Nanobody design against a DUF5329 protein

The target is a DUF5329 domain-containing protein from Alcaligenaceae.

Target sequence: MTLKTCMACAITGLSFVTTAVLAQSAPSQAQGAFAKEAYEIARNMNGLADYCQRKGYIQPGSVEDARKLLPMVESMSPDKSGGDAAEAYGIKGYVLDGTRPPVQLAESELSESEWCQQAAEGWRHWAAQLAR

Starting nanobody, numbered sequentially along its chain: QVQLQESGGGLVQAGGSLRLSCTTSGLFFMFARMSWFRQAPGEEREFVGAIRWGRRTADYADSVKGRFTISRDNAKNTFYLQMNSLKTEDTAVYYCAAAPLSAGNRPEEYLYWGQGTQVTVSS

Co-folded model of the target and the binder:
Amino acid sequence: MTLKTCMACAITGLSFVTTAVLAQSAPSQAQGAFAKEAYEIARNMNGLADYCQRKGYIQPGSVEDARKLLPMVESMSPDKSGGDAAEAYGIKGYVLDGTRPPVQLAESELSESEWCQQAAEGWRHWAAQLAR
Amino acid sequence: QVQLQESGGGLVQAGGSLRLSCTTSGLFFMFARMSWFRQAPGEEREFVGAIRWGRRTADYADSVKGRFTISRDNAKNTFYLQMNSLKTEDTAVYYCAAAPLSAGNRPEEYLYWGQGTQVTVSS
């Protein structure tokens, strides 16, 4: 039994593997787009926290809760483009919820006070989970 | 990391009720469209309904409007489907699923799926 026989098997075994790889590229693109959207929404929520606090709807420290959430989502998206615009929308009281155009908080199904208070409760819950 | 786990399926008489639960893990669900789908034997997955963060109302398929109600409990990271006035045609495996907020109602837009829970409605 000679080592030369194993060389031919190795070469033939590699050629057909490359065709299978081409069928899997789409899920990684979709996951990247999902992560980028999550980053933009987290930036939007930071802006909305500022809006809610300026309006007097949420307690001191709720802005810090929202800010604590950003690093986790930020690490998921290498593409940071769109973040400044998303945050600016939040500062002006607009929610990025997947609809177009962005929803003005004053025109949402909830009053602004109700929305801000429910959001702050959610931010506090998740910030506490991250601290553990 | 995104994880979804359904529970609450079972056997029920027509006209009865069930409540399905989808427990979610990870911060990601603040930023996702959460939906229920179902698949009857020999059929494609069918949209049932969805809810977005910060919304009181959910979107529903016409076939379930008025009978099914979607809600969520953010403190428990749980997403519910309350099914009332069940019919034999509601028999299916029910899935919860997650997608970007911009997603619509087609199953191929959803990246994360639970294992499914069987609902069987007897006549």
């Amino acid at each position: 039994m000679t080592l030369k026989t194993c060389m031919a098997c190795a070469i033939t075994g590699l050629s057909f593997v490359t065709t299978a790889v081409l069928a899997q590229s789409a899920p990684s693109q979709a996951q990247g787009a999902f992560a980028k959207e999550a980053y933009e929404i987290a930036r939007n929520m930071n802006g909305l926290a500022d809006y809610c606090q300026r309006k007097g709807y949420i307690q001191p420290g709720s802005v810090e809760d929202a800010r604590k959430l950003l690093p986790m989502v930020e690490s998921m998206s290498p593409d940071k483009s769109g973040g400044d615009a998303a945050e600016a929308y939040g500062i002006k009281g607009y929610v990025l919820d997947g609809t177009r155009p962005p929803v003005q908080l004053a025109e949402s199904e909830l009053s602004e006070s109700e929305w801000c208070q429910q959001a702050a409760e959610g931010w506090r819950h998740w910030a506490a989970q991250l601290a553990r | 990391q995104v994880q979804l786990q359904e529970s609450g399926g079972g056997l029920v008489q027509a006209g009865g009720s069930l409540r399905l639960s989808c427990t979610t893990s990870g911060l990601f669900f603040m930023f996702a469209r959460m939906s229920w789908f179902r698949q009857a034997p020999g059929e494609e997955r069918e949209f049932v309904g969805a809810i977005r963060w910060g919304r009181r109302t959910a979107d529903y398929a016409d076939s379930v409007k008025g009978r099914f109600t979607i809600s969520r409990d953010n403190a428990k990271n749980t997403f519910y489907l309350q099914m009332n006035s069940l019919k034999t045609e509601d028999t299916a495996v029910y899935y919860c699923a997650a997608a970007p907020l911009s997603a619509g109602n087609r199953p191929e837009e959803y990246l994360y799926w639970g294992q499914g829970t069987q609902v069987t409605v007897s006549s």

All structures and binding effects here come from computation, not measurement.

Round 1 gives the binder leucine in place of both Phe28 and Phe31 in CDR1, plus threonine in place of Arg52 and aspartate in place of Gly54 in CDR2. The phenylalanines cover a nonpolar helical patch including target Phe34, Ala38 and Met76, Arg52 hydrogen-bonds to the backbone of target Asp97, and Gly54 grazes target Trp115. The variant's predicted affinity decreases. The leucines lose target Val73 and Met76, Thr52 drops the hydrogen bond, and the binder shifts. Asp54 lands near target Asp97, which probably repels it.

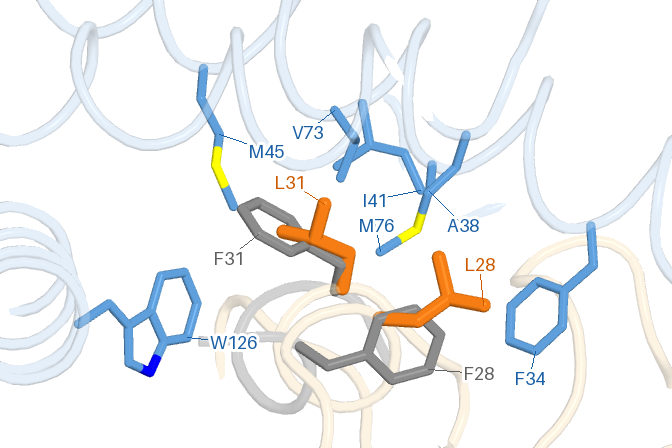
Leucine in place of Phe28 and Phe31 near target Phe34, Ala38 and Met45, with old side chains gray, new ones orange and target residues blue. Here and below, any dashes link polar atoms that lie close in one sampled model; the description keeps to bonds found in a majority of the models.

Round 2 tries valine in place of Leu27, phenylalanine in place of Met30, lysine in place of Arg55 and, in CDR3, tryptophan in place of Ala99. The old residues respectively touch target Leu69, touch Met45, salt-bridge to Asp97 and graze Phe34. With these edits, recognition is expected to deteriorate. Lys55 keeps the bridge and Trp99 adds packing, but CDR1 gives up contacts with target Leu69, Met45 and Ala38, which may outweigh the gain.

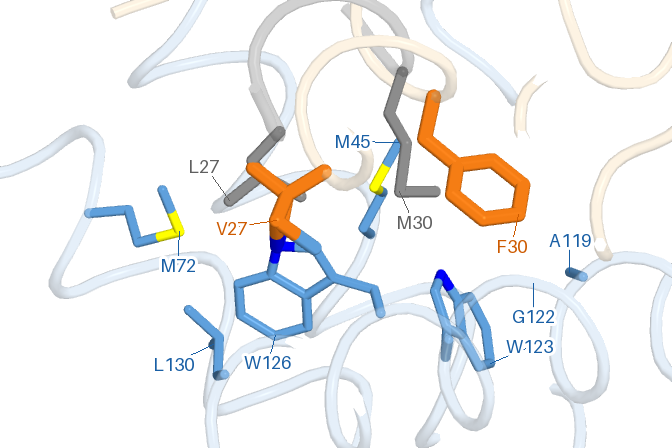
Valine in place of Leu27 and phenylalanine in place of Met30, near target Met45, Met72 and Trp126.

Round 3 puts serine in place of both Thr57, which hydrogen-bonds to target Glu109, and Pro100, which rests against target Phe34. The modelled complex appears about as stable as before, and neither edit is kept. Ser57 preserves the bonds, consistent with its similar hydroxyl, while Ser100 only brushes the target.

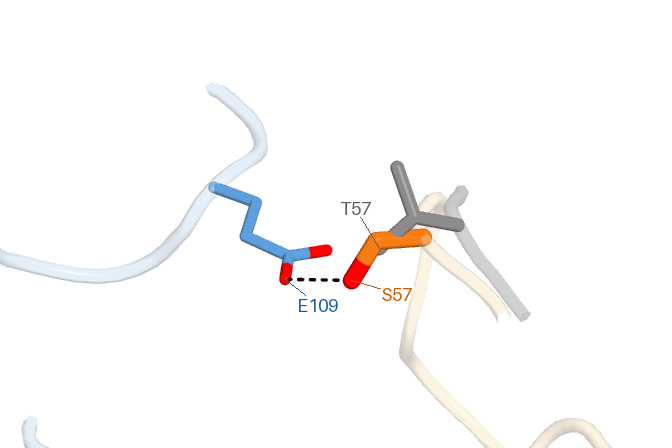
Serine in place of Thr57, beside target Glu109.

Round 4 pairs leucine in place of Phe31 with serine in place of Pro100. Phe31 touches target Ala38, Ile41, Ala42, Met45 and Val73, and Pro100 touches target Phe34. Binding is predicted to be better, and this becomes the working design. Leu31 retains target Ala38, Ile41 and Met45, and Ser100 now hydrogen-bonds to target Glu37. The smaller leucine may let that bond form, though neither edit is tested alone.

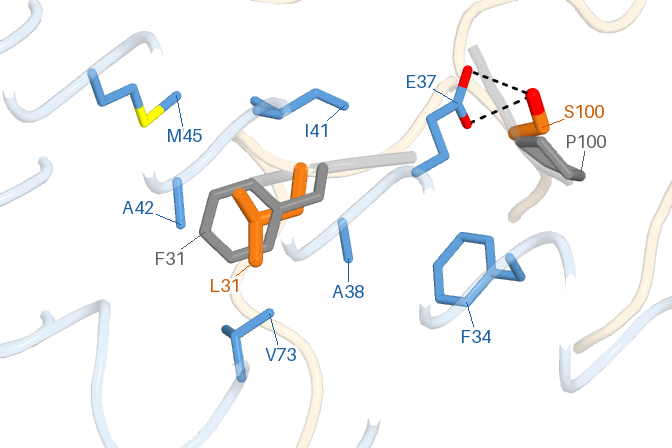
Leucine in place of Phe31 and serine in place of Pro100, near target Phe34, Glu37 and Ile41.

Round 5 tries asparagine in place of Phe28, which now only grazes target Trp126, and lysine in place of Arg56, whose backbone bonds to target Glu109. Against the working design, the pair is predicted to leave binding about unchanged, and it is set aside. Asn28 bonds to the backbone of target Gly122 and Lys56 keeps its backbone bond. Leu31 loses target Met45, so gains and losses may cancel.

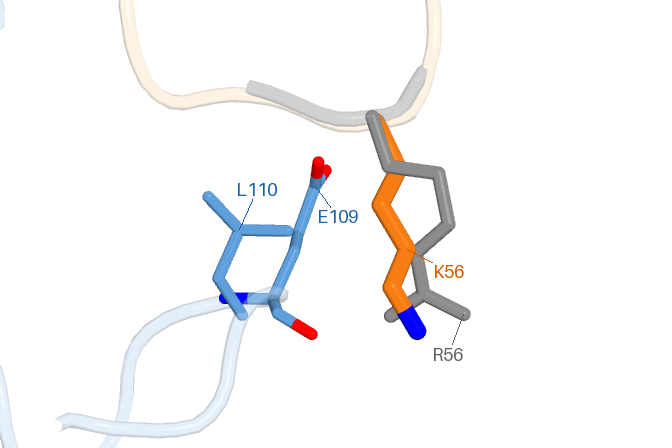
Lysine in place of Arg56, beside target Glu109 and Leu110.

Round 6 puts proline in place of Phe28, again at the edge of target Trp126. Computed affinity increases, and the edit is kept. Pro28 sits against Trp126, and binder Arg52 reaches target Thr99, although Leu31 loses target Met45. The compact, rigid ring may both fit the tryptophan and steady CDR1.

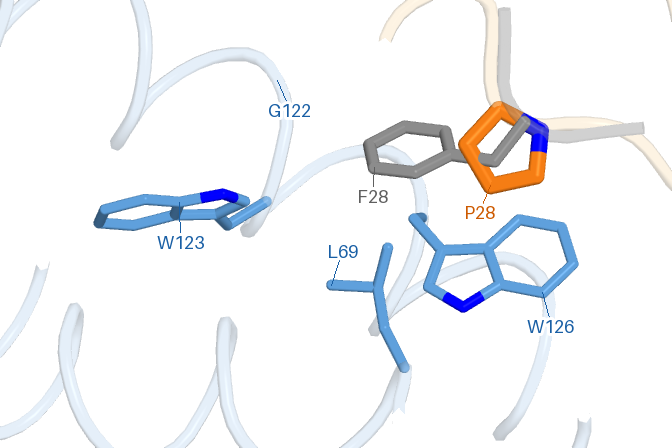
Proline in place of Phe28, near target Leu69 and Trp126.

Round 7 puts proline in place of Tyr112, which lies against target Phe34 at the end of CDR3. Should this edit be made, recognition is predicted to deteriorate sharply. Pro112 makes no lasting contact, and neighbouring binder Leu111 also loses Phe34. Proline probably costs both aromatic packing and the local backbone shape.

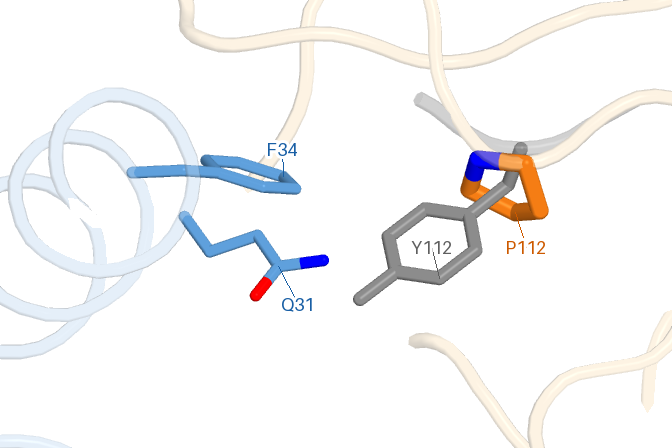
Proline in place of Tyr112, near target Gln31 and Phe34.

Round 8 tries serine in place of Arg55, which salt-bridges to target Asp97, bonds to Thr99 and touches Glu109. The modelled complex appears about as stable as the working design's, and Arg55 stays. Ser55 hydrogen-bonds to target Glu109, and framework Asn77 to target Trp126, perhaps compensating for the lost bridge.

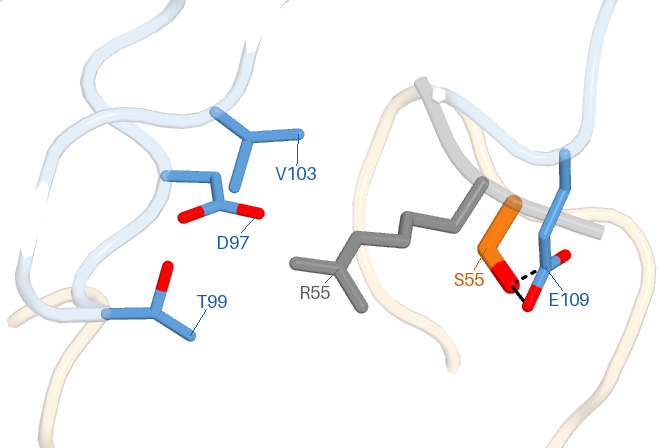
Serine in place of Arg55, near target Asp97, Thr99 and Glu109.

Round 9 gives the binder tyrosine in place of Ala32, isoleucine in place of Met34, serine in place of Thr57 and alanine in place of Pro107. Ala32 touches target Phe34, Thr57 bonds to target Glu109, and the other two make no lasting contact. With these in place, the nanobody is expected to bind better, and all four are carried forward. Tyr32 and Ser57 keep the same partners, while Ile34 and Ala107 stay off the interface. Binder Val2 gains target Phe34, and Leu27 gains target Met72 and Met76. This wider nonpolar cover may explain the gain, but no single edit can take the credit.

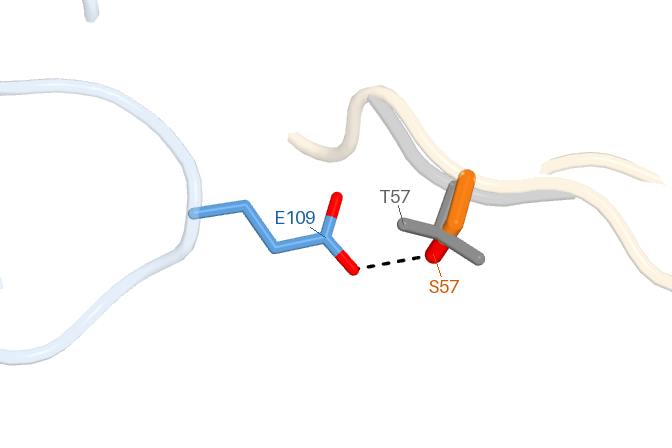
Serine in place of Thr57, with target Glu109.

Round 10 tries asparagine in place of Arg56 and histidine in place of Ser100. Arg56 now bonds to target Glu109, touches Leu110 and salt-bridges to Glu114, while Ser100 bonds to target Glu37. The pair is predicted to make a poorer binder. Asn56 keeps only target Leu110, and His100 touches target Phe34 and Glu37 without bonding. Lost polar contacts with the glutamates are the likely cost.

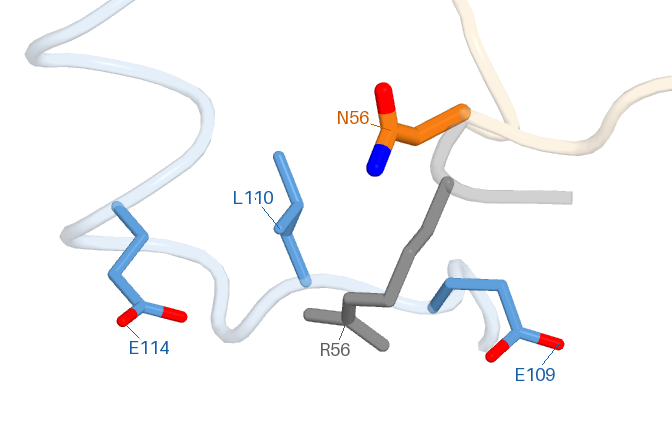
Asparagine in place of Arg56, near target Glu109, Leu110 and Glu114.

Round 11 brings leucine in place of Arg56, glycine in place of Ser57, isoleucine in place of Leu101 and tyrosine in place of Leu111. The first two hold target Glu109, Leu101 bonds through its backbone to target Glu37, and Leu111 touches target Ala30 and Phe34. Predicted affinity decreases. Tyr111 moves to target Gln31, Ile101 loses the backbone bond, and Gly57 has no hydroxyl to offer. The salt bridges to target Glu114 and Asp97 also go, so several losses probably add up.

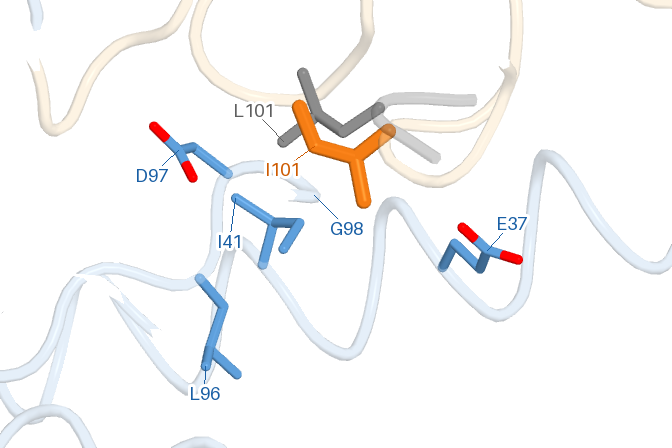
Isoleucine in place of Leu101, near target Glu37, Ile41 and Asp97.

Round 12 puts phenylalanine in place of Pro28, which touches target Leu69 and Trp126. Recognition is expected to deteriorate. Phe28 keeps both and adds target Met45 and Gly122, but binder Val2 and Leu27 lose target Phe34, and Leu27 also loses target Met72. The larger ring seems to gain its contacts at its neighbours' expense.

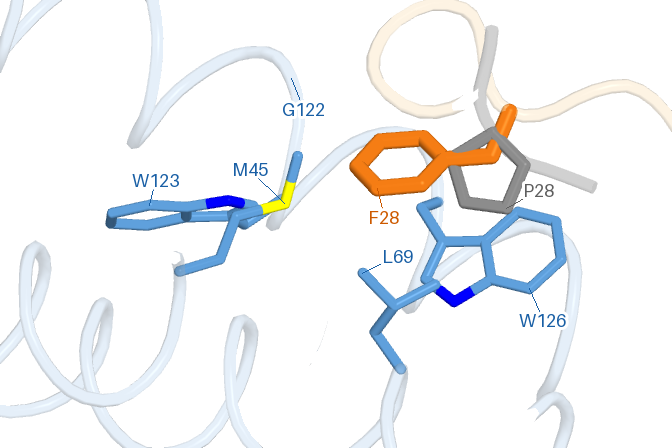
Phenylalanine in place of Pro28, near target Met45, Leu69 and Trp126.

Round 13 tries proline in place of Leu31, alanine in place of Gly54, threonine in place of Arg56 and arginine in place of Ser102. Leu31 touches target Ile41 and Ala42, Gly54 grazes target Leu110 and Trp115, Arg56 holds target Glu109 and Glu114, and Ser102 bonds to target Glu37. The modelled complex appears far less stable. Arg102 leaves Glu37 and approaches target Arg100, Thr56 lacks the salt bridge, and binder Val2 and Leu27 lose packing. Charge repulsion and a proline-distorted CDR1 may both contribute.

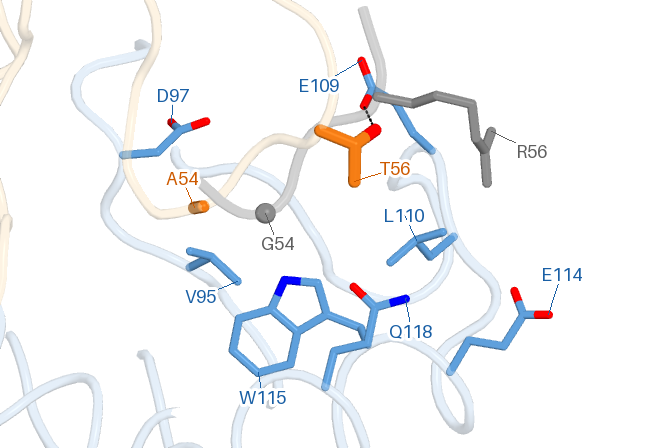
Alanine in place of Gly54 and threonine in place of Arg56, near target Val95, Glu109 and Glu114.

Round 14 combines phenylalanine in place of Pro28, on target Leu69 and Trp126, with arginine in place of Ser102, bonded to target Glu37. The nanobody is predicted to bind worse. Here Arg102 keeps the backbone bond and salt-bridges to target Glu40, but binder Val2 and Leu27 lose the same packing as in round 12. Phe28 probably carries the same cost, which the new bridge does not repay.

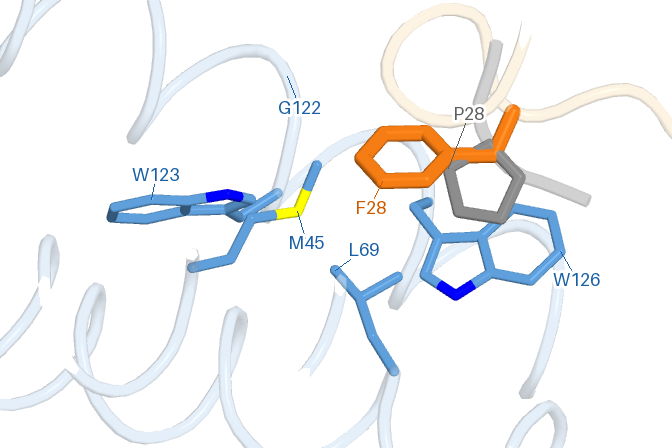
Phenylalanine in place of Pro28, among target Met45, Trp123 and Trp126.

Round 15 tries proline in place of Leu31, aspartate in place of Arg52, tyrosine in place of Arg55 and isoleucine in place of Leu111. Both arginines engage target Asp97 and Thr99, Leu31 touches target Ile41, and Leu111 touches target Phe34. The set is predicted to make a far poorer binder. The nanobody cannot be placed reliably, so contacts offer no explanation, though swapping two positive charges for a negative one near Asp97 is a plausible cause.

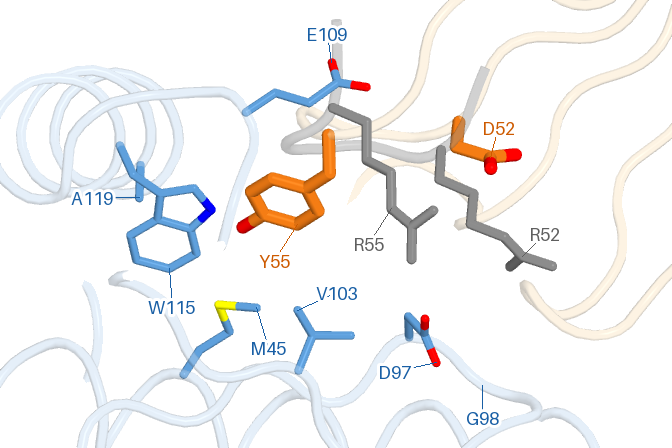
Aspartate in place of Arg52 and tyrosine in place of Arg55, with target Asp97 and Glu109.

The best design overall comes from round 9 and is predicted to bind far better than the start, with a confidently modelled interface. It carries Pro28, Leu31, Tyr32, Ile34, Ser57, Ser100 and Ala107.

Final sequence: QVQLQESGGGLVQAGGSLRLSCTTSGLPFMLYRISWFRQAPGEEREFVGAIRWGRRSADYADSVKGRFTISRDNAKNTFYLQMNSLKTEDTAVYYCAAASLSAGNRAEEYLYWGQGTQVTVSS

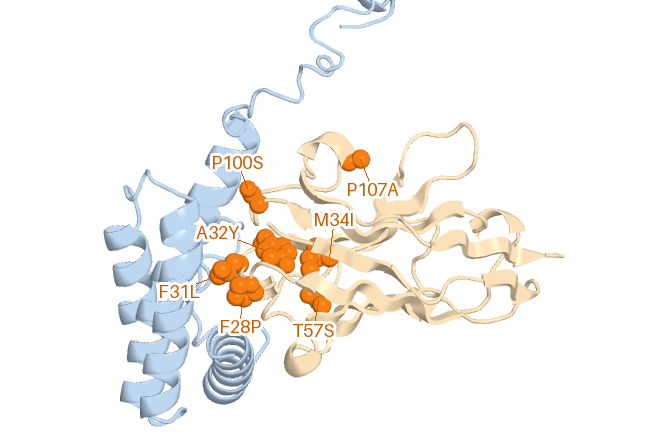
The final complex, with the target pale blue, the binder pale orange and side chains that differ from the start as orange spheres.

The predictions favor nonpolar cover on the target's helices. Binder Val2, Leu27, Tyr32, Leu111 and Tyr112 surround target Phe34, compact Pro28 meets target Trp126, and Met30, Leu31 and Trp53 cover the surface around target Ile41 and Met45. The acidic sites favor hydrogen-bond donors and positive charge: binder Ser100 and Ser102 for target Glu37, a small hydroxyl at binder position 57 for target Glu109, Arg52 for target Asp97 and Arg56 for target Glu114. Binder position 55 tolerates serine.

The predictions argue most clearly against proline at binder position 112 and phenylalanine at 28. On the weaker evidence of combined edits, they also disfavor proline at 31, arginine at 102, acidic side chains near target Asp97, and giving up hydrogen bonds to the target's glutamates.